# Shaping a minibinder for an Aha1-like domain

The target is the Activator of Hsp90 ATPase homologue 1/2-like C-terminal domain-containing protein from Bacteroidota.

Target sequence: MATNISKITINATVQKVWDVLTKPEFVKLWQFGSELQTTWKVNSDIKFITEWEGQTFKQWGKVLEMRQNELIKYSLFAPRPDLEDKPENYFVMNYVLTNNNGKTKLEIIQEDNRPNAIQEEEQGEENPILKSLKEIAETN

Starting binder sequence: GKIRVYVISLDLTEEQEELVKKVAEEIEKLKDPKEAMKLAKKRMKLLKKKGVKKVLFFIQYPYGRGVQLQIGPVKLQ

Co-folded model of the target and the binder:
Amino acid sequence: MATNISKITINATVQKVWDVLTKPEFVKLWQFGSELQTTWKVNSDIKFITEWEGQTFKQWGKVLEMRQNELIKYSLFAPRPDLEDKPENYFVMNYVLTNNNGKTKLEIIQEDNRPNAIQEEEQGEENPILKSLKEIAETN
Amino acid sequence: GKIRVYVISLDLTEEQEELVKKVAEEIEKLKDPKEAMKLAKKRMKLLKKKGVKKVLFFIQYPYGRGVQLQIGPVKLQ
């Protein structure tokens, strides 16, 4: 079992950061062309679809909790050679937003109960993905 | 988080297996997913040139989910 945490402070409102996390056109920018498909309704499906050089990779799960401008929670199965599509092989993603004097503290938390889950060190802006997310939110 | 590479390969020679292993290790050393994908694309061309017919690379990166790249008919599971 691992709980993998990333924290960044973004010079943008929680509403703007929420939009960057939830709107497919923004998700495509910070997730390297991945297409997000969801209604964001609790218990609805969520899918991420990436196409690369004629190959398609899909990840899928369920929306578990939504609190406007505060929390997004969803389960996800990311296919792997050693994992079957079974409940124990899903991980849970949490996006936690906190308003801090007009800026946003964003925590991205992966709850990973999959077999041989790896506990990673906490990440911040040094992570290129998080840096890209921050830049996208700050330029709009 | 780290970039992780999972490989399925079939019917490779010993030389080809070693090359596939080295390619996976090169990709896992990178921290930037854009650079990892760029390297992966270049190495898939090298593998094709070296006669690799059946390989699947599953590249998992933090927060950006994962991508798979393959030569030939190879499936997860």

All structures and binding effects described here are predicted by computation, and none is measured in a laboratory.

## The third strand and the loop before it

Trial 1 makes the swap Q68I in the binder's third strand, where glutamine rests against target F57. In this variant, predicted recognition of the target is poorer than in the parent, the best design so far. No reliable complex emerges, so contacts cannot explain the loss.

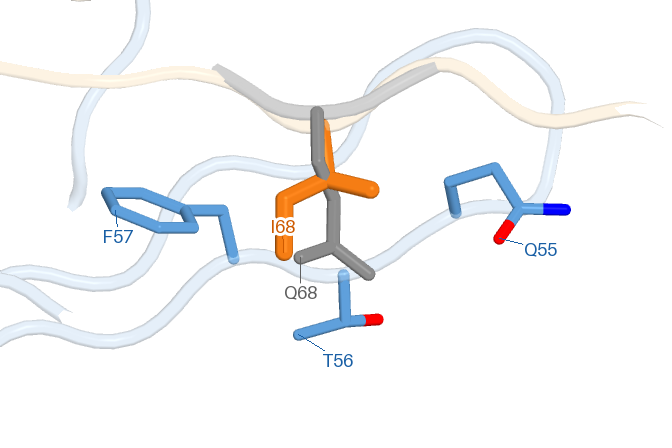
Q68I beside target Q55, T56 and F57, with the old side chain gray, the new one orange and target residues blue. Here and below, any dashes link polar atoms that lie close in one sampled model; a bond that most other predictions lack is treated as absent in the text.

Trial 2, R4I+Y63Q, replaces an arginine salt-bridged to target E120 and a loop tyrosine that hydrogen-bonds to target S6 and lies against I108, I129 and L130. Relative to the parent, the pair makes a poorer predicted binder. Its placement is uncertain. Glutamine may suit that hydrophobic patch badly, but either swap could be responsible.

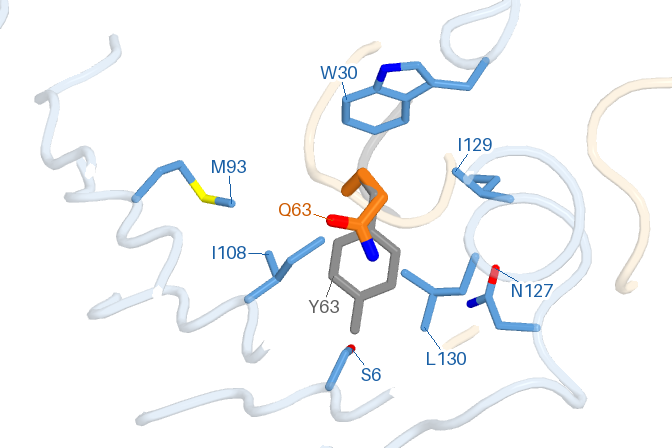
Y63Q among target S6, I108, I129 and L130.

Trial 3, G64M, adds a side chain to a third-strand position with no persistent target contact. The binding outlook is likely negative. No dependable binding mode is found, perhaps because methionine lacks room.

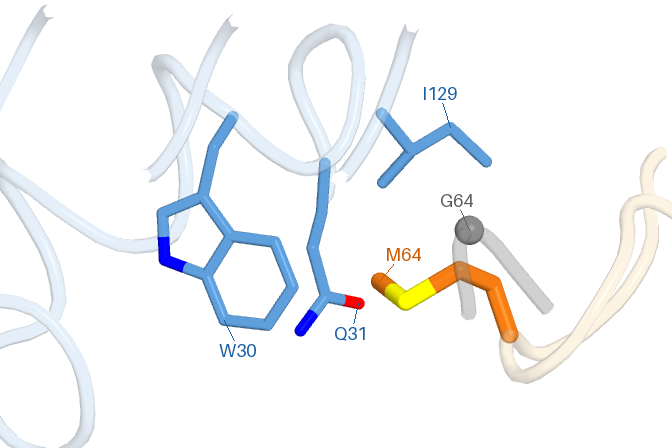
G64M near target W30, Q31 and I129.

Trial 4, Y63F+G66Y, removes the hydroxyl bonded to target S6 and enlarges a glycine that grazes target T50, F57 and Q59. Modelled recognition is poorer than in the parent, which remains the starting design. The geometry is unresolved, leaving both the missing hydroxyl and crowding as possible causes.

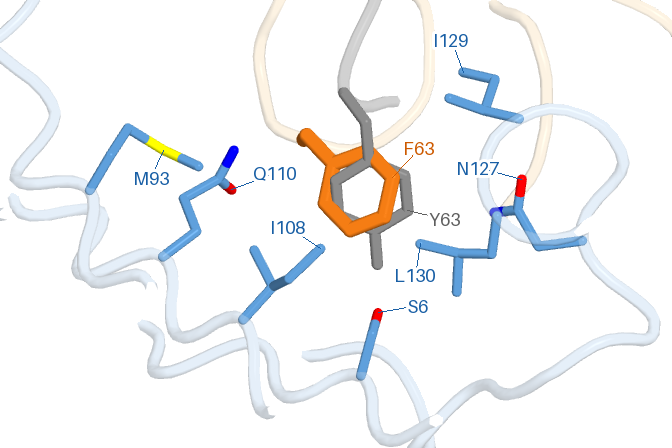
Y63F with target S6, M93, I108 and I129.

## The strands facing the target's P79–P81 loop

Trial 5, Y6F+F58V, alters aromatic residues in the binder's first and second strands. Both touch target R80 and P81, and binder F58 also meets target F57 and P79. The pair makes a far better predicted binder and becomes the parent. Binder F6 keeps the tyrosine's contacts, while V58 touches only target F57. A smaller residue may let the sheet settle more comfortably, although neither swap is tested alone.

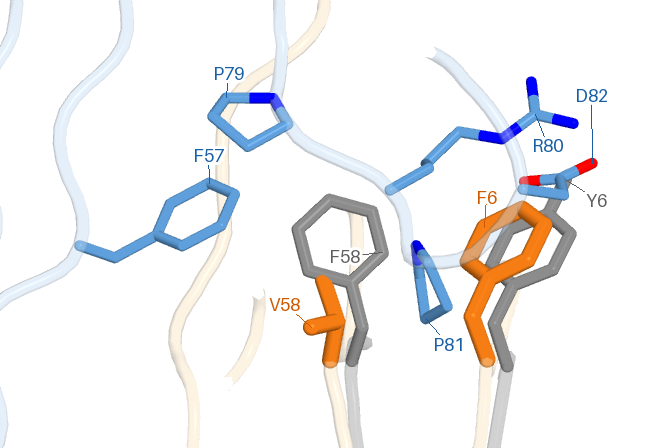
Y6F+F58V against target F57, P79, R80 and P81.

## The second and third strands

Trial 6 is G64Q+V67Y. In the new parent, the backbone of binder G64 hydrogen-bonds to target Q59, and binder V67 leans on target W52. The predicted effect on binding is negative. Binder Q64 meets target F32 and loses the backbone bond, while Y67 touches target T50 and W52. Added bulk at either site may unseat the strand.

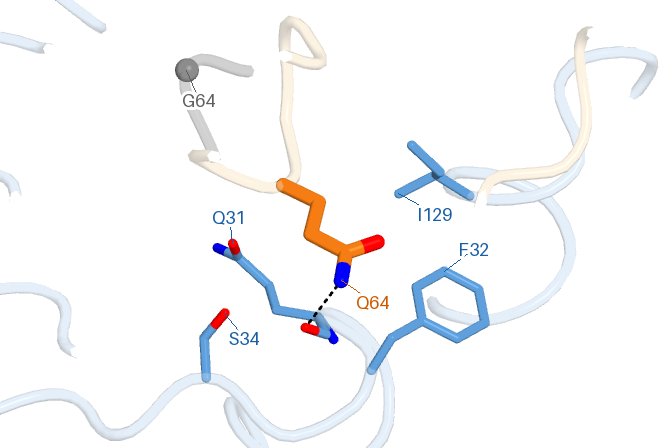
G64Q with target Q31, F32, S34 and I129.

Trial 7, G64L, changes only the glycine bonded to target Q59. Predicted recognition is far poorer than in the parent. Leucine keeps that bond and reaches target F91 and Q110, but binder Q77 loses its hydrogen bond to the backbone of target L83. Accommodating a side chain here seems to compromise the wider fit.

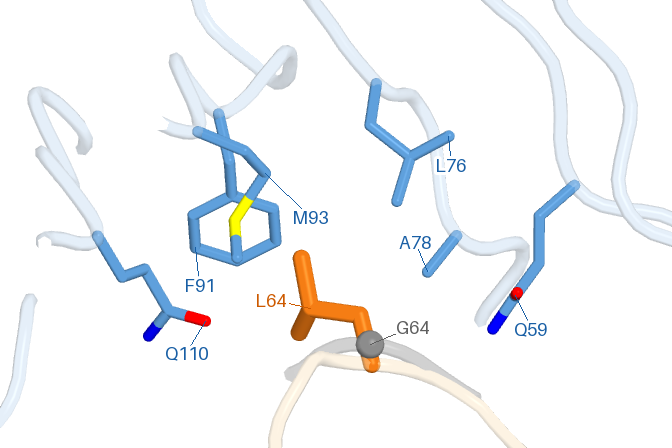
G64L among target Q59, F91 and Q110.

Trial 8, P62I+R65Y, replaces a loop proline touching target I129 and an arginine that hydrogen-bonds to target Q31 and Y74 and lies against F48. Relative to the parent, this makes a far poorer predicted binder. The complex cannot be placed with confidence. An altered loop shape or the loss of arginine's polar contacts could contribute.

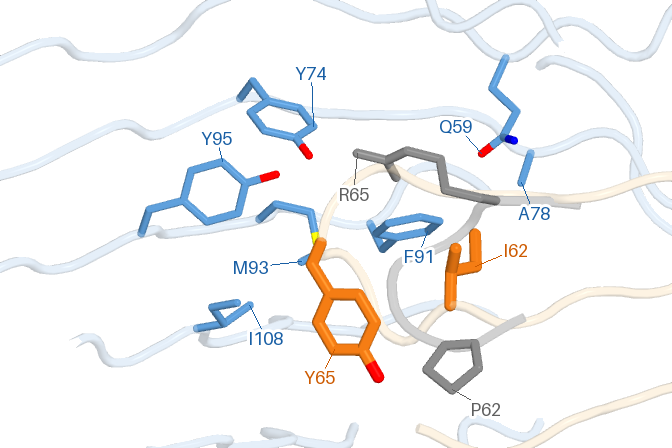
P62I+R65Y with target Q59, Y74, M93 and Y95.

Trial 9, Q60I, replaces a second-strand glutamine that touches target R80 and hydrogen-bonds to the backbone of target P79. The binding outlook is likely negative. Isoleucine still meets R80, but its side chain cannot hydrogen-bond, and binder Q77 loses its bond to target L83. The site appears to prefer a polar group.

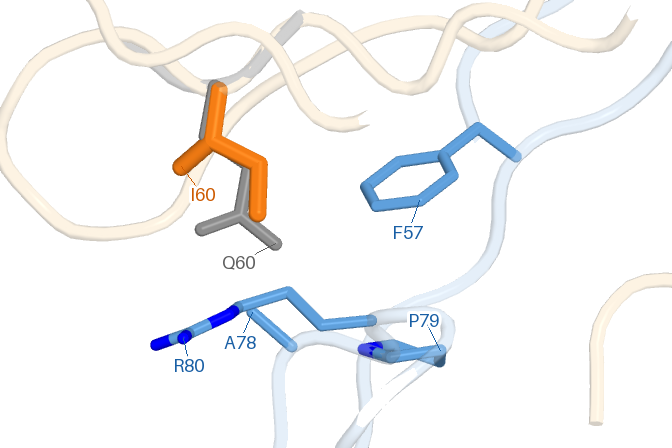
Q60I beside target A78, P79 and R80.

Trial 10, F6Y+G66L, restores tyrosine against target R80 and P81 and replaces the glycine skimming target T50, F57 and Q59. Computed recognition is far poorer than in the parent. No trustworthy arrangement results. As in trial 4, crowding at binder position 66 is plausible, but the accompanying swap prevents a firm assignment.

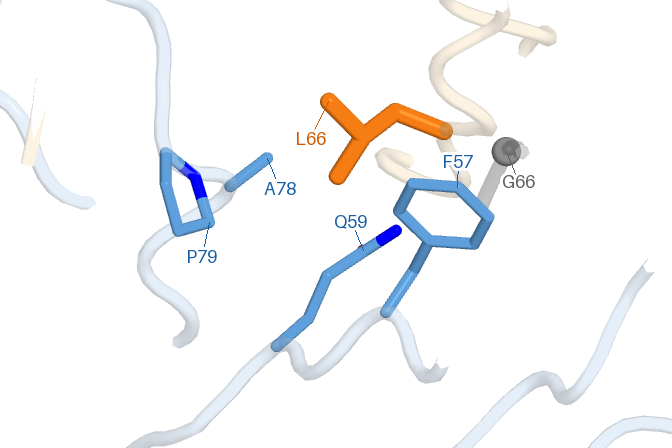
G66L near target F57, Q59, A78 and P79.

Trial 11, Q60E, puts a negative charge in place of the glutamine that contacts target P79 and R80. The swap makes a better predicted binder and is carried forward. Binder E60 forms a salt bridge with target R114. Elsewhere, binder K2 gains contact with target I118, and binder Y61 with target F32. Glutamate is about the size of glutamine, so the gain probably reflects its charge complementing the target's arginines.

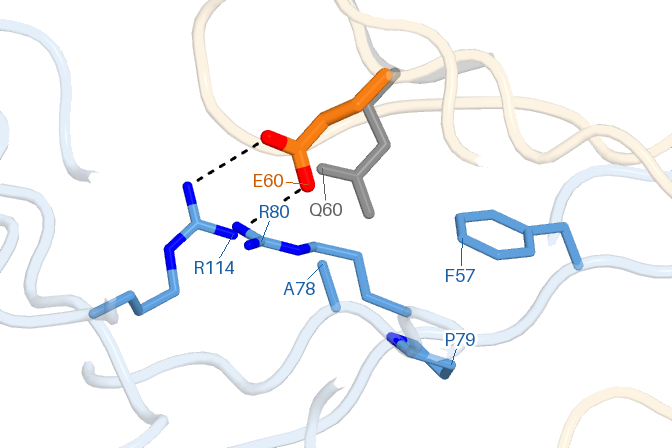
Q60E with target P79, R80 and R114.

Trial 12, V67L, lengthens the side chain resting on target W52. The binding outlook is likely neutral, and the parent keeps valine. Leucine meets the same tryptophan, suggesting that either aliphatic residue covers it adequately.

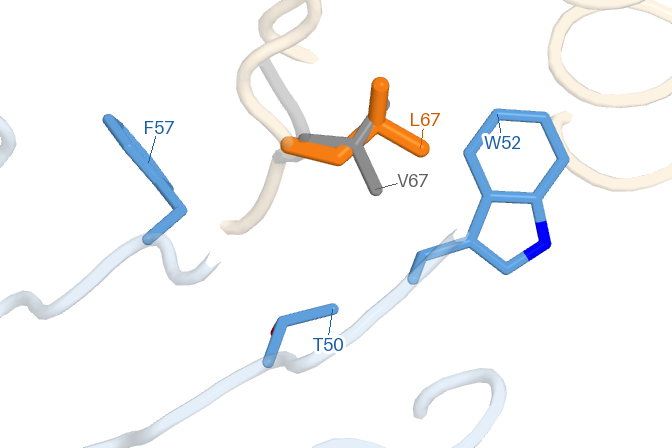
V67L beside target T50, W52 and F57.

Trial 13 is Y63V+L69F. Binder Y63 bonds to target S6 and nestles among target M93, I108, I129 and L130, while binder L69 touches target W52. Predicted recognition is far poorer than in the parent. Phenylalanine still meets W52, but valine reaches only I108 and I129, and peripheral contacts rearrange. An underfilled pocket is a reasonable inference, though L69F may share the blame.

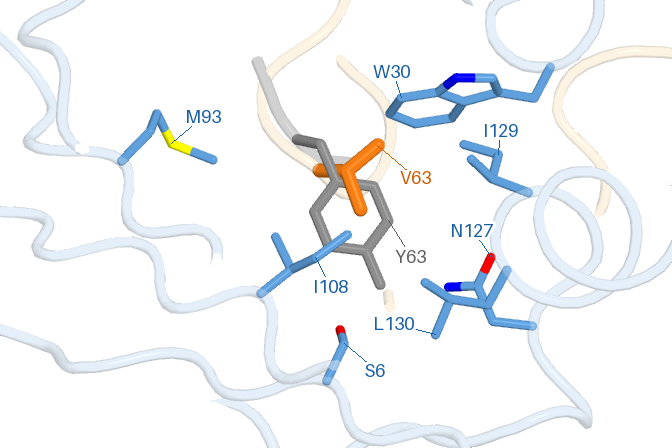
Y63V among target S6, M93, I108, I129 and L130.

## The rim and the face of the sheet

Trial 14, G1S+K41Q, changes the binder's first residue, whose backbone bonds to target E120 and Q123, and a second-helix lysine that touches target W52 and salt-bridges to E53. The pair makes a roughly equivalent predicted binder and is not kept. Serine retains the E120 bond, and glutamine still touches W52 while hydrogen-bonding to E53, which may compensate for the salt bridge.

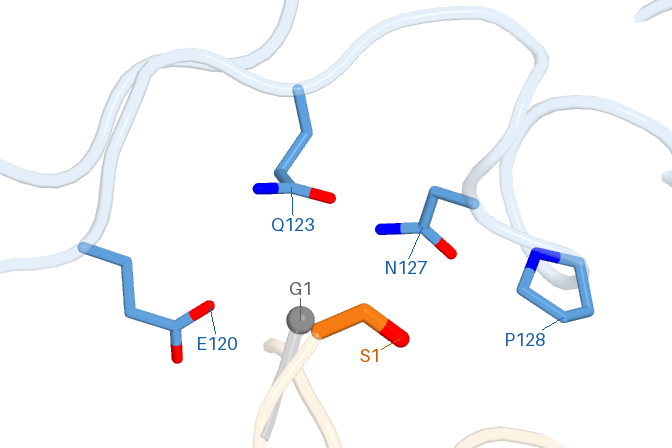
G1S near target E120, Q123 and N127.

Trial 15, F6I+R65G, replaces the ring against target R80 and P81 and removes the side chain engaging target Q31, F48 and Y74. The expected effect on binding is negative. Isoleucine keeps the ring's partners, whereas glycine offers only a backbone bond to target Q59, and binder Y63 loses touch with target M93. New contacts at the rim may not repay the missing arginine, although its effect is not isolated.

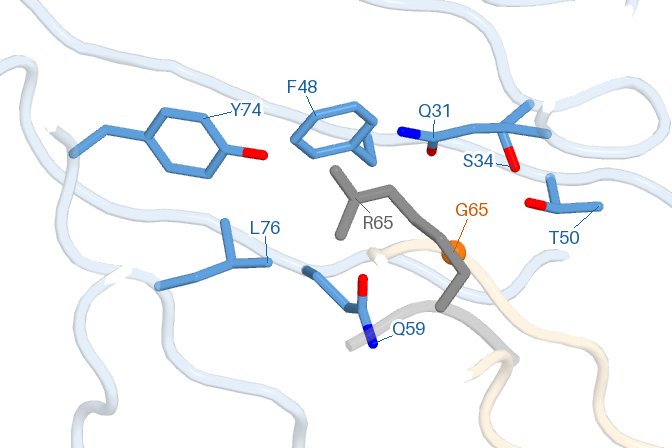
R65G with target Q31, F48, Q59 and Y74.

Trial 16 applies G64M to the current parent, where the glycine backbone bonds to target Q59. Modelled recognition is far poorer than in the parent. Methionine meets target W30 and I129, the backbone bond disappears, and the binder shifts, losing contacts at its N-terminus. Again, the parent's arrangement appears to leave little room for a side chain.

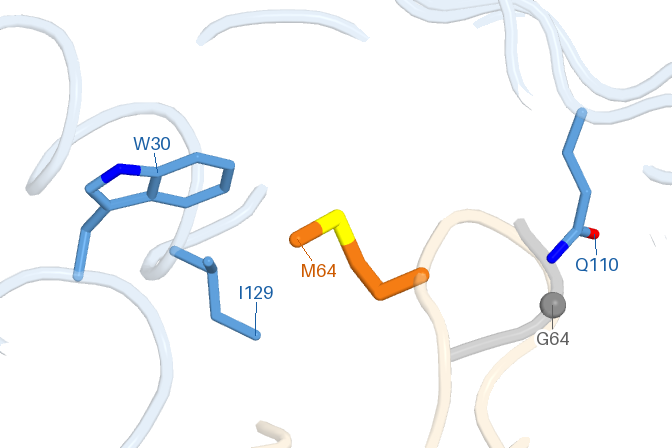
G64M beside target W30, Q110 and I129.

Trial 17, R65W+V67N, replaces the arginine bonded to target Q31 and Y74 and the valine on target W52. Relative to the parent, this makes a far poorer predicted binder. Tryptophan lodges among target W30, Q31, W40, F48, Y74 and Y95, while asparagine leaves W52 for target Q59, F91 and Q110. The binder moves and sheds N-terminal contacts, so the new packing probably comes at the expense of the overall fit.

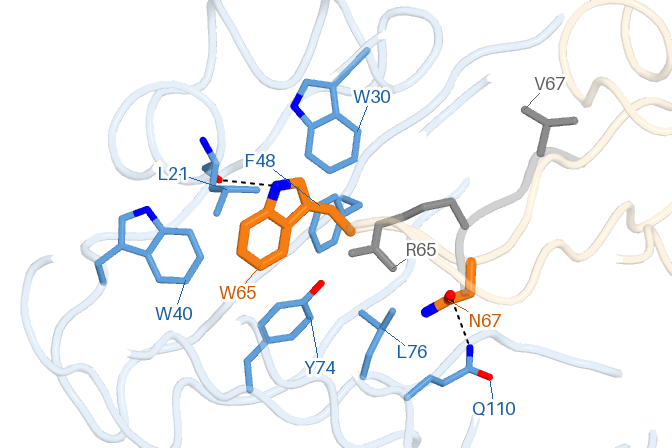
R65W+V67N with target W30, W40, F48, Y74 and Q110.

Trial 18, E60M, replaces the glutamate paired with target R114. The predicted binding outlook is strongly negative. Methionine lies against target F57 and A78, the salt bridge is gone, and binder K2 loses target I118 and E120. Together with Q60I, this suggests that hydrophobic packing cannot replace a polar interaction here.

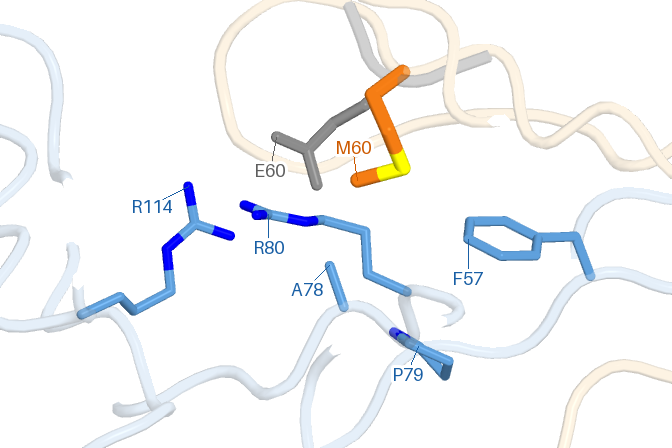
E60M among target F57, A78 and R114.

Trial 19, I8K, replaces a first-strand isoleucine touching target P81. Predicted recognition improves over the parent, and the swap is kept. Lysine touches the same proline, so the contacts do not explain the gain. Its aliphatic stem may preserve packing while its charged tip suits the solvent.

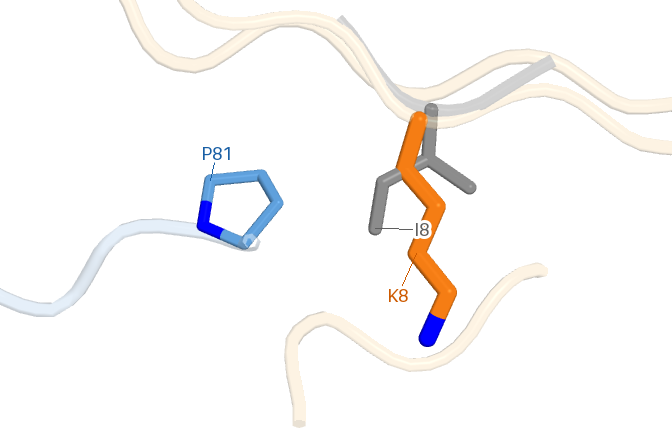
I8K beside target P81.

## What the target wants from a binder

The best design overall carries Y6F+I8K+F58V+Q60E. It is predicted to bind far better than the start, and its interface is modelled with confidence.

Final binder sequence: GKIRVFVKSLDLTEEQEELVKKVAEEIEKLKDPKEAMKLAKKRMKLLKKKGVKKVLFVIEYPYGRGVQLQIGPVKLQ

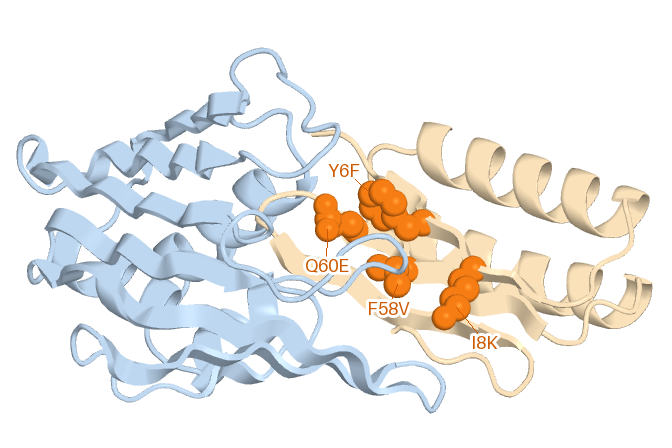
The final complex, with the target pale blue, the binder pale orange and the side chains of Y6F+I8K+F58V+Q60E as orange spheres.

The predictions favor glutamate at binder position 60, opposite target R114, and glycine at 64, with its backbone bonded to target Q59. Single swaps support both choices, as they do lysine at 8 and glutamine at 68. Paired swaps give less direct support for tyrosine at 63 in the hydrophobic pocket beside target S6, arginine at 65 reaching target Q31 and Y74, and glycine at 66.

Around these positions, the predictions favor binder F6 together with the small V58 near target P81 and F57, and valine or leucine at 67 against target W52. Binder positions 1 and 41 appear to tolerate modest polar swaps. The changes to avoid are bulk at 64 or 66, hydrophobic residues at 60, and loss of the binder's Y63 or R65. Extra hydrophobic contact is no guarantee of better predicted binding when it displaces the interactions that position the sheet.